# Antibody design against a Bacteroidota 8-oxo-dGTP diphosphatase

Target, 8-oxo-dGTP diphosphatase: MIKVTCAVIIKNGLILAVQRNATQSNPLKWEFPGGKIENGESETDCLLREIQEELEIKVKLDQRLTPVQCNYERNPIELIPYLVTHLSGAIQLQEHIDFKWLLPEELESMDWADADLPVVQEVLNLTSENLIERRV

Starting antibody Fv, numbered sequentially along each chain: VH: EVQLQQSGPELVKPGASVKMSCKASGYTFTDHKMNWVKQSHGKSLEWIGRIFPMFNIAFYNQKFKGKATLTVDKSSRTAHMELRSLTSADSALYFCVRPDEEDSNILGYWGQGTTVTVSS VL: DILLTQSPAILSVSPGERVSFSCRASQSLGNGLHWYQQRTNGSPRLVIKYASQLESGIPSRFSGSGSGTDFTLSINSVESEDIADYYCQQFKQLPWTFGGGTKLEIK

The two are predicted to dock like this:
Amino acid sequence: MIKVTCAVIIKNGLILAVQRNATQSNPLKWEFPGGKIENGESETDCLLREIQEELEIKVKLDQRLTPVQCNYERNPIELIPYLVTHLSGAIQLQEHIDFKWLLPEELESMDWADADLPVVQEVLNLTSENLIERRV
Amino acid sequence: EVQLQQSGPELVKPGASVKMSCKASGYTFTDHKMNWVKQSHGKSLEWIGRIFPMFNIAFYNQKFKGKATLTVDKSSRTAHMELRSLTSADSALYFCVRPDEEDSNILGYWGQGTTVTVSS
Amino acid sequence: DILLTQSPAILSVSPGERVSFSCRASQSLGNGLHWYQQRTNGSPRLVIKYASQLESGIPSRFSGSGSGTDFTLSINSVESEDIADYYCQQFKQLPWTFGGGTKLEIK
């Protein structure tokens, strides 16, 4: 089973989504940025490395979210998401063709890659619970 | 061989609801999303939304939120769409559509369609 | 929503003629457009994917071109089996949208 990390990057209440390019597998789908864990690499080292390589920004790790097991082109993967906070840097795309900073209510309008769907639902639940608690 | 068998035609009154089915065979049902497409009399095609059976998660075209509800029954390998509060504008041909094997951007496998006729 | 405008509404040609179908998008799609054929009483069938890639099993007389906002489906030498409605569809963003279609008739 291939292990992949991804980052739910938060900046000022907005959530970053990136779009896969047309020549990649799962072309033009939206995803949370990340990549495969390399031999001897921890989840968190992988996450930080991939964010720097793909986006050229600095982030702070906040929380590990629920891993998702999914088939990708008939190969099993485990997607390991982390909630992270943007610290500095402007997005500089290295492989993705577009990015968007989304309000939580905009998440469901994006054409997400299959494995990212449960992560989107978990993020929506977290934002809803926070809003409910603040209103009490 | 991938096959999508849709339920038969429906003649219904305004204000009622209808639930149609799309039975899938020839592949692992949970591996692929199921899309739904409306074809209005005369030509118009509209994407209604899709459901991913693996996670039981549906995404809708905003135009159809509140009108359509997408569900799946994994045990019978059947996708369902319910349309509520029917009007004459809902009279149409409705397709279930599975994506191509390796690319979910491609609407590769279409059911035969279910005709809904809303009449007084 | 991304609006797709197909023109003309009807193409009427003689067998063996070249025909072209136009699809114009309200914003850039890159190559994020498919073409479908729908025969009378049939379900839509994919013909061209990603603007220009011929789908397996489709005759080589079909081709697609264009990118951005202007796209063309062409049939080099029209045959009677090509009588159908043709639709473009964008998949660059949700909701996925279709053009209004172009009907191909043979004189």

All structures and outcomes here are computed predictions, untested by experiment.

## Mutant 1

What happens with VH F52→H and F55→D in CDR-H2, VH E101→Y in CDR-H3 and VL L94→H in CDR-L3?

Result: Predicted binding is weaker, so the starting design remains the current lead. There, VH F52 rests against target D114 and L117, VH F55 against target V68, C70 and P118, and VL L94 against target S109, M110 and D111. VH E101 has no consistent partner. The mutant cannot be placed reliably, but making three greasy contact residues more polar plausibly costs packing.

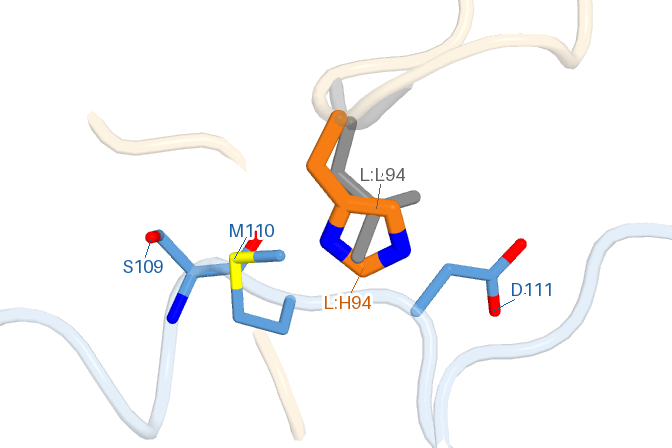
VL L94→H, overlaid on the earlier pose, beside target S109, M110 and D111, with the old side chain gray, the new one orange and target residues blue. Each close-up shows one of several predicted models, with close polar atoms joined by dashes; a bond that most other predictions lack is treated as absent in the text.

## Mutant 2

How does VH M54→Y in CDR-H2 fare?

Result: The swap is predicted to be helpful and gives a new lead. Methionine lies against target C70, whereas tyrosine hydrogen-bonds to the backbone of target Q69 and N71 and meets target Y72. VH F52 and F55 also reach Y72, the latter giving up C70. A ring with a hydroxyl seems to suit this mix of aromatic surface and exposed backbone.

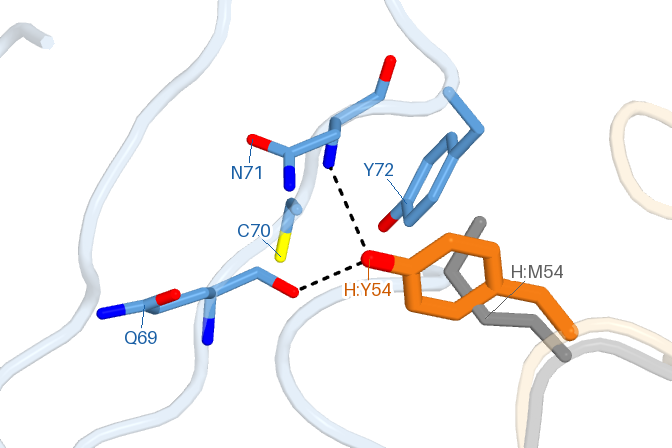
VH M54→Y with target Q69, C70, N71 and Y72.

## Mutant 3

What does VL F91→Y do in CDR-L3?

Result: It is predicted to be very harmful, and the current lead stands. The phenylalanine sits against target L28, while the mutant has no dependable pose. The added hydroxyl may be crowded or buried without a partner.

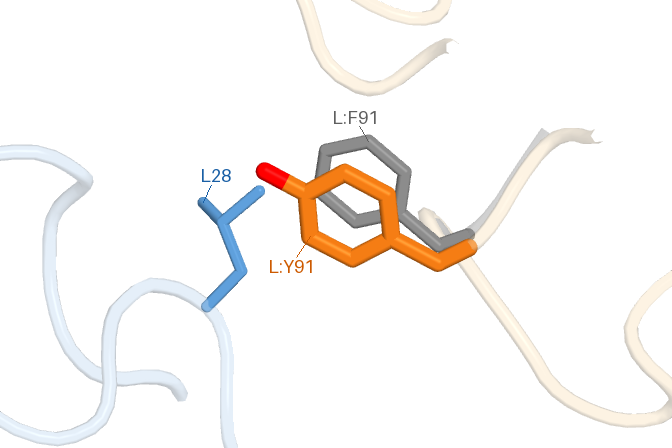
VL F91→Y next to target L28.

## Mutant 4

What follows from pairing VH F52→A with VH S104→L in CDR-H3?

Result: The mutant is far inferior by the score and is dropped. In the current lead, VH F52 covers target Y72, D114 and L117, and VH S104 hydrogen-bonds to target K29. Neither new side chain can hydrogen-bond to these charged neighbors, which may matter, though the mutant's placement is too uncertain to tell.

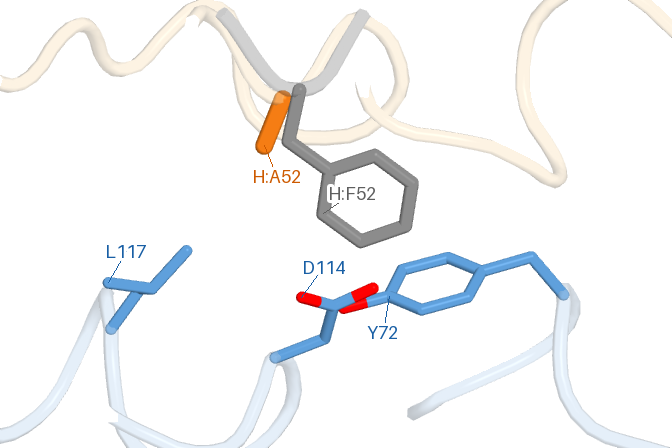
VH F52→A with target Y72, D114 and L117.

## Mutant 5

How do VH N105→S in CDR-H3 and VL L94→I perform together?

Result: Predicted binding is much weaker, so neither is kept. VH N105 hydrogen-bonds to target K29 and the backbone of target P27, a span serine may be too short for. Isoleucine branches nearer the backbone than leucine and may fit poorly against target S109 to D111. No trustworthy pose emerges to test either idea.

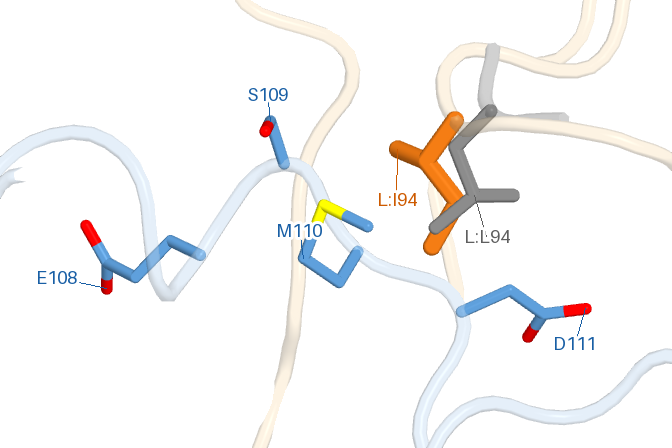
VL L94→I beside target E108, S109, M110 and D111.

## Mutant 6

What about VH R50→N, F55→L and I57→M in CDR-H2, plus VH N105→L?

Result: The set is predicted to be strongly harmful and is discarded. It removes the arginine that pairs with target D111 and the amide that bonds to target P27 and K29. It also reshapes the cover that VH F55 and I57 give target V68, Y72, L117, P118 and Q121. The pose is unresolved, and no single swap can be blamed.

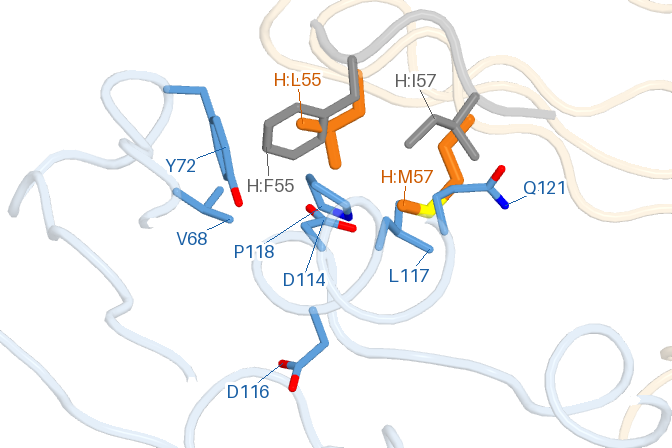
VH F55→L and I57→M, overlaid on the earlier pose, near target V68, Y72, L117, P118 and Q121.

## Mutant 7

What is the effect of VL L94→F alone?

Result: Predicted binding is far weaker, and leucine stays. With phenylalanine facing target S109, M110 and D111, no reliable pose is found. Since both side chains are hydrophobic, shape probably matters here, consistent with the poor showing of the histidine and isoleucine combinations.

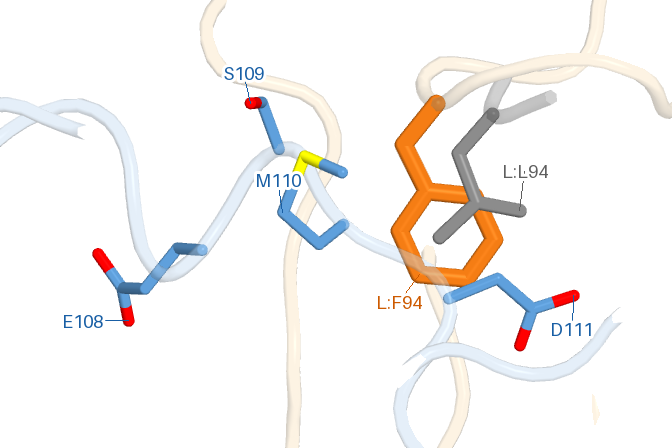
VL L94→F beside target E108, S109, M110 and D111.

## Mutant 8

What comes of VH K33→R in CDR-H1 with VL N31→F in CDR-L1?

Result: This mutant is superior by the score and becomes the current lead. Lysine forms a salt bridge with target D114. Arginine, with its broader charged tip, bridges both target D111 and D114 and hydrogen-bonds to the backbone of target W112, though it too lies near positive target K29. VL position 31 has no consistent contact either way, so arginine is the likelier contributor, but it is not tested alone.

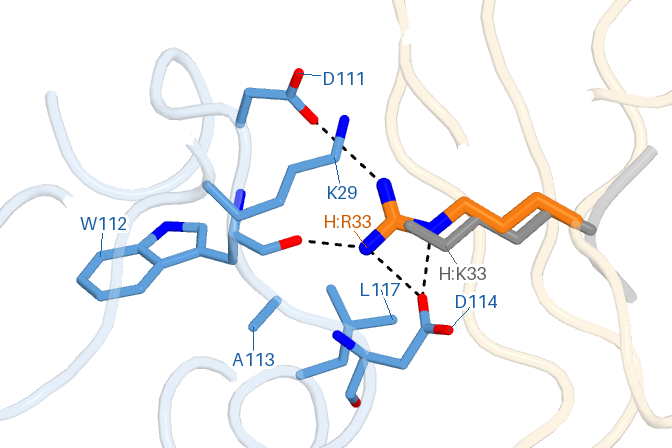
VH K33→R among target K29, D111, W112 and D114.

## Mutant 9

How does VH F52→S combine with VH S104→D?

Result: The pair is predicted to be helpful, and both swaps carry forward. VH S52 trades ring packing for a hydrogen bond to target D114. VH D104 replaces a hydrogen bond to target K29 with a salt bridge, despite approaching negative target D111. VH F55 gains contact with target D114 and A115, while VH R33 presses against D114 but loses its D111 bridge. The contrast with mutant 4 suggests that polar partners suit these charges.

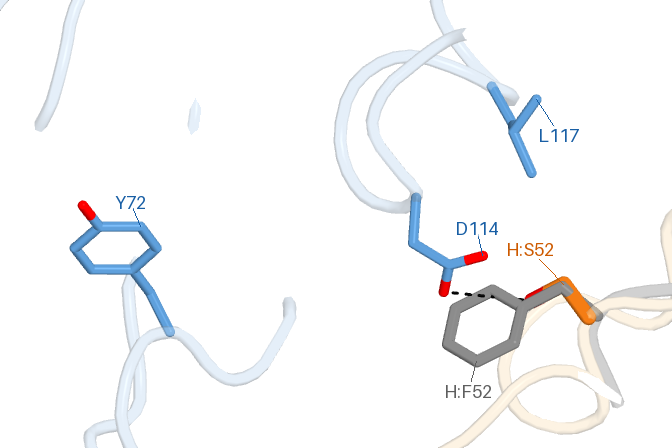
VH F52→S with target Y72, D114 and L117.

## Mutant 10

What does VH E102→R do in CDR-H3?

Result: It is predicted to be harmless but no real gain, so the current lead is unchanged. Glutamate only grazes target P27, and arginine only grazes target N26 and P27. Charge probably counts for little at this fringe.

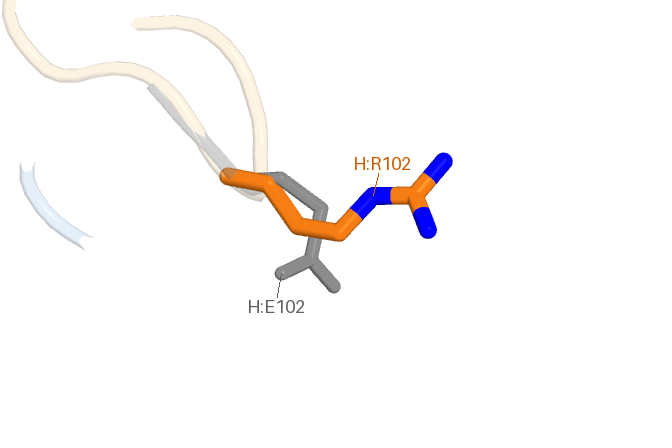
VH E102→R, with no target residue close enough to draw.

## Mutant 11

What happens with VH R33→K and R50→Q?

Result: Predicted binding is weaker, and both arginines stay. Lysine preserves the bonds to target W112 and D114, but glutamine merely brushes target D111, where VH R50 makes a salt bridge. VH D104 also loses its bridge to target K29. These lost pairings may outweigh removing a positive charge near K29.

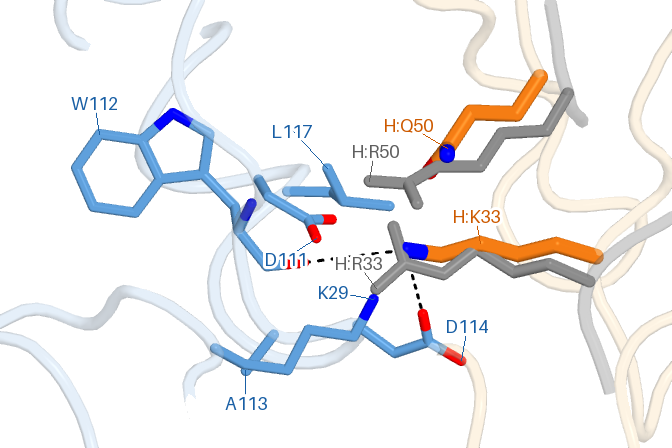
VH R33→K and R50→Q near target K29, D111, W112 and D114.

## Mutant 12

How do VH D31→N and R33→E in CDR-H1 fare alongside VH E102→R and VL F31→Y?

Result: The mutant is far inferior by the score and is set aside. VH E33 puts a negative charge beside target D114 and forfeits arginine's bonds to target W112 and D114. The bridge from VH D104 to target K29 also disappears. The other swapped residues contact the target faintly at most, making the reversal at VH 33 the main suspect.

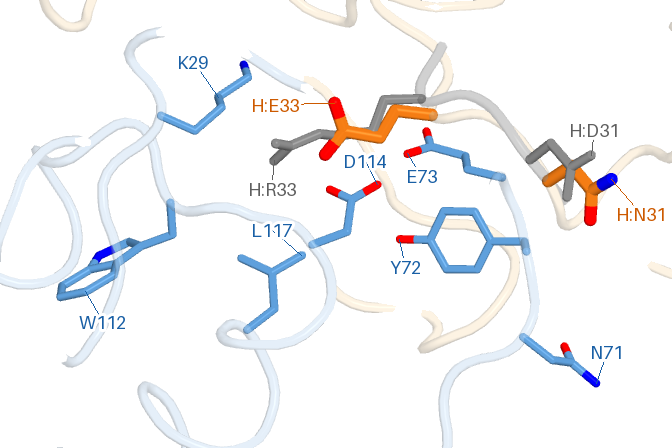
VH R33→E and D31→N near target K29, Y72, E73, W112 and D114.

## Mutant 13

What about VH F59→W in CDR-H2 with VH D103→G in CDR-H3?

Result: Together they are predicted to be very harmful, and neither is adopted. Tryptophan keeps phenylalanine's contact with target L117 but loses target E108, and glycine gives up aspartate's contact with target P27. Hydrogen bonds from VH S52 to target D114 and from VH N105 to target K29 also vanish. A bulkier ring or a looser loop may be unsettling the wider interface.

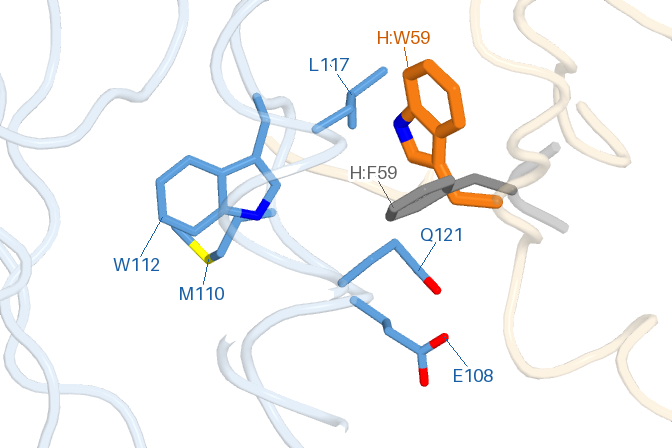
VH F59→W with target E108, W112 and L117.

## Mutant 14

What follows from VH Y54→S and E102→R, with VL G30→V in CDR-L1 and VL S52→N in CDR-L2?

Result: Predicted binding is stronger, and all four enter the current lead. VL F31 now rests on target L28 and I97, hydrophobic partners that suit its ring, although VL V30 and N52 make no consistent contact themselves. VH R102 still only skims target P27. Meanwhile, VH S54 gives up tyrosine's contacts with target Q69 and C70, VL Y50 leaves target L28, and VH R33 loses its bridge to target D114. The new packing may compensate, but the contacts do not clearly explain the gain.

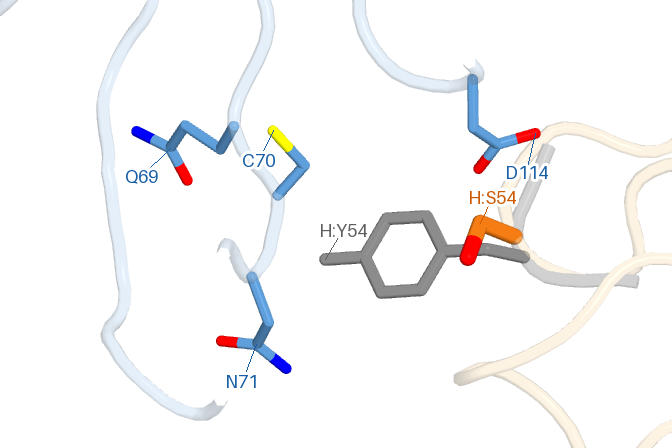
VH Y54→S near target Q69, C70, N71 and D114.

## Mutant 15

What is the effect of VH R33→M alone?

Result: The swap is predicted to be harmful, so arginine stays. Methionine lies against target D114 and L117 and removes the like charge near target K29, but it loses the hydrogen bond to the target W112 backbone. New backbone hydrogen bonds from VH R102 and D104 to target N26 do not make up the difference. This position appears to need a positive hydrogen-bond donor more than greasy bulk.

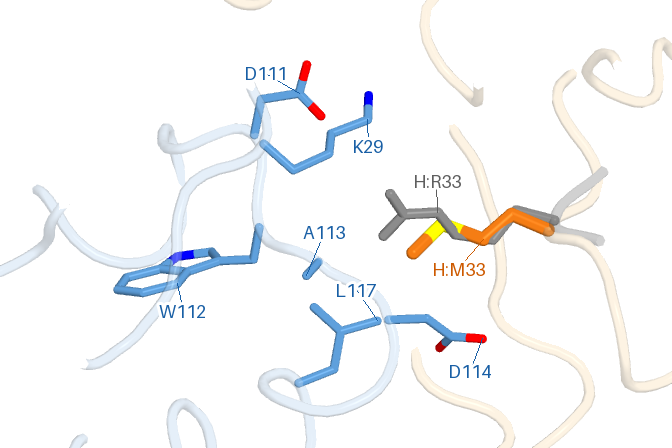
VH R33→M among target K29, W112, D114 and L117.

## What this target wants from a binder

The best design is mutant 14, far superior to the start by the score and with a confidently predicted interface: VH: EVQLQQSGPELVKPGASVKMSCKASGYTFTDHRMNWVKQSHGKSLEWIGRISPSFNIAFYNQKFKGKATLTVDKSSRTAHMELRSLTSADSALYFCVRPDERDDNILGYWGQGTTVTVSS VL: DILLTQSPAILSVSPGERVSFSCRASQSLVFGLHWYQQRTNGSPRLVIKYANQLESGIPSRFSGSGSGTDFTLSINSVESEDIADYYCQQFKQLPWTFGGGTKLEIK

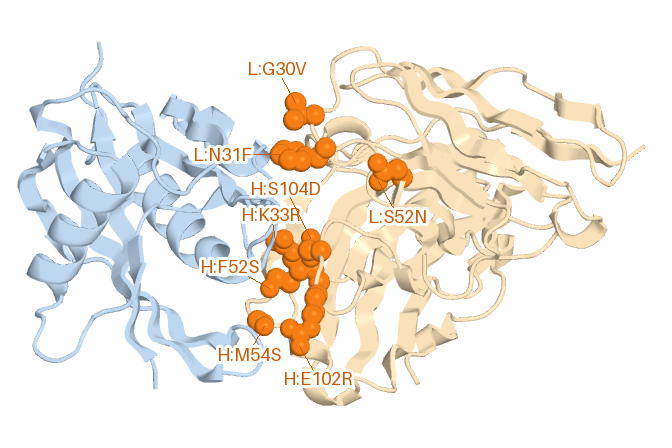
The final complex, with the target pale blue, the binder pale orange and side chains that differ from the start as orange spheres.

The predictions favor polar partners around target D111, W112 and D114: arginine at VH 33 for the W112 backbone, arginine at VH 50 for D111, and serine at VH 52 for D114. Target K29 is served by aspartate at VH 104 and asparagine at VH 105, which also bonds to the target P27 backbone while VH D103 rests against that proline.

They also favor well-fitted hydrophobic side chains. VH F55 and I57 cover target V68, C70 and the helical surface from D114 to Q121. VH F59 meets target E108, VL L94 meets target D111, and VL F31 covers target L28 and I97. VH 54 and 102 are more permissive.

The clearest swaps to avoid, each predicted to be harmful alone, are VH R33→M, VL F91→Y and VL L94→F. Mutants with several swaps also argue, less directly, against an acid at VH 33 and against replacing VH R50, F55, F59, D103 or N105.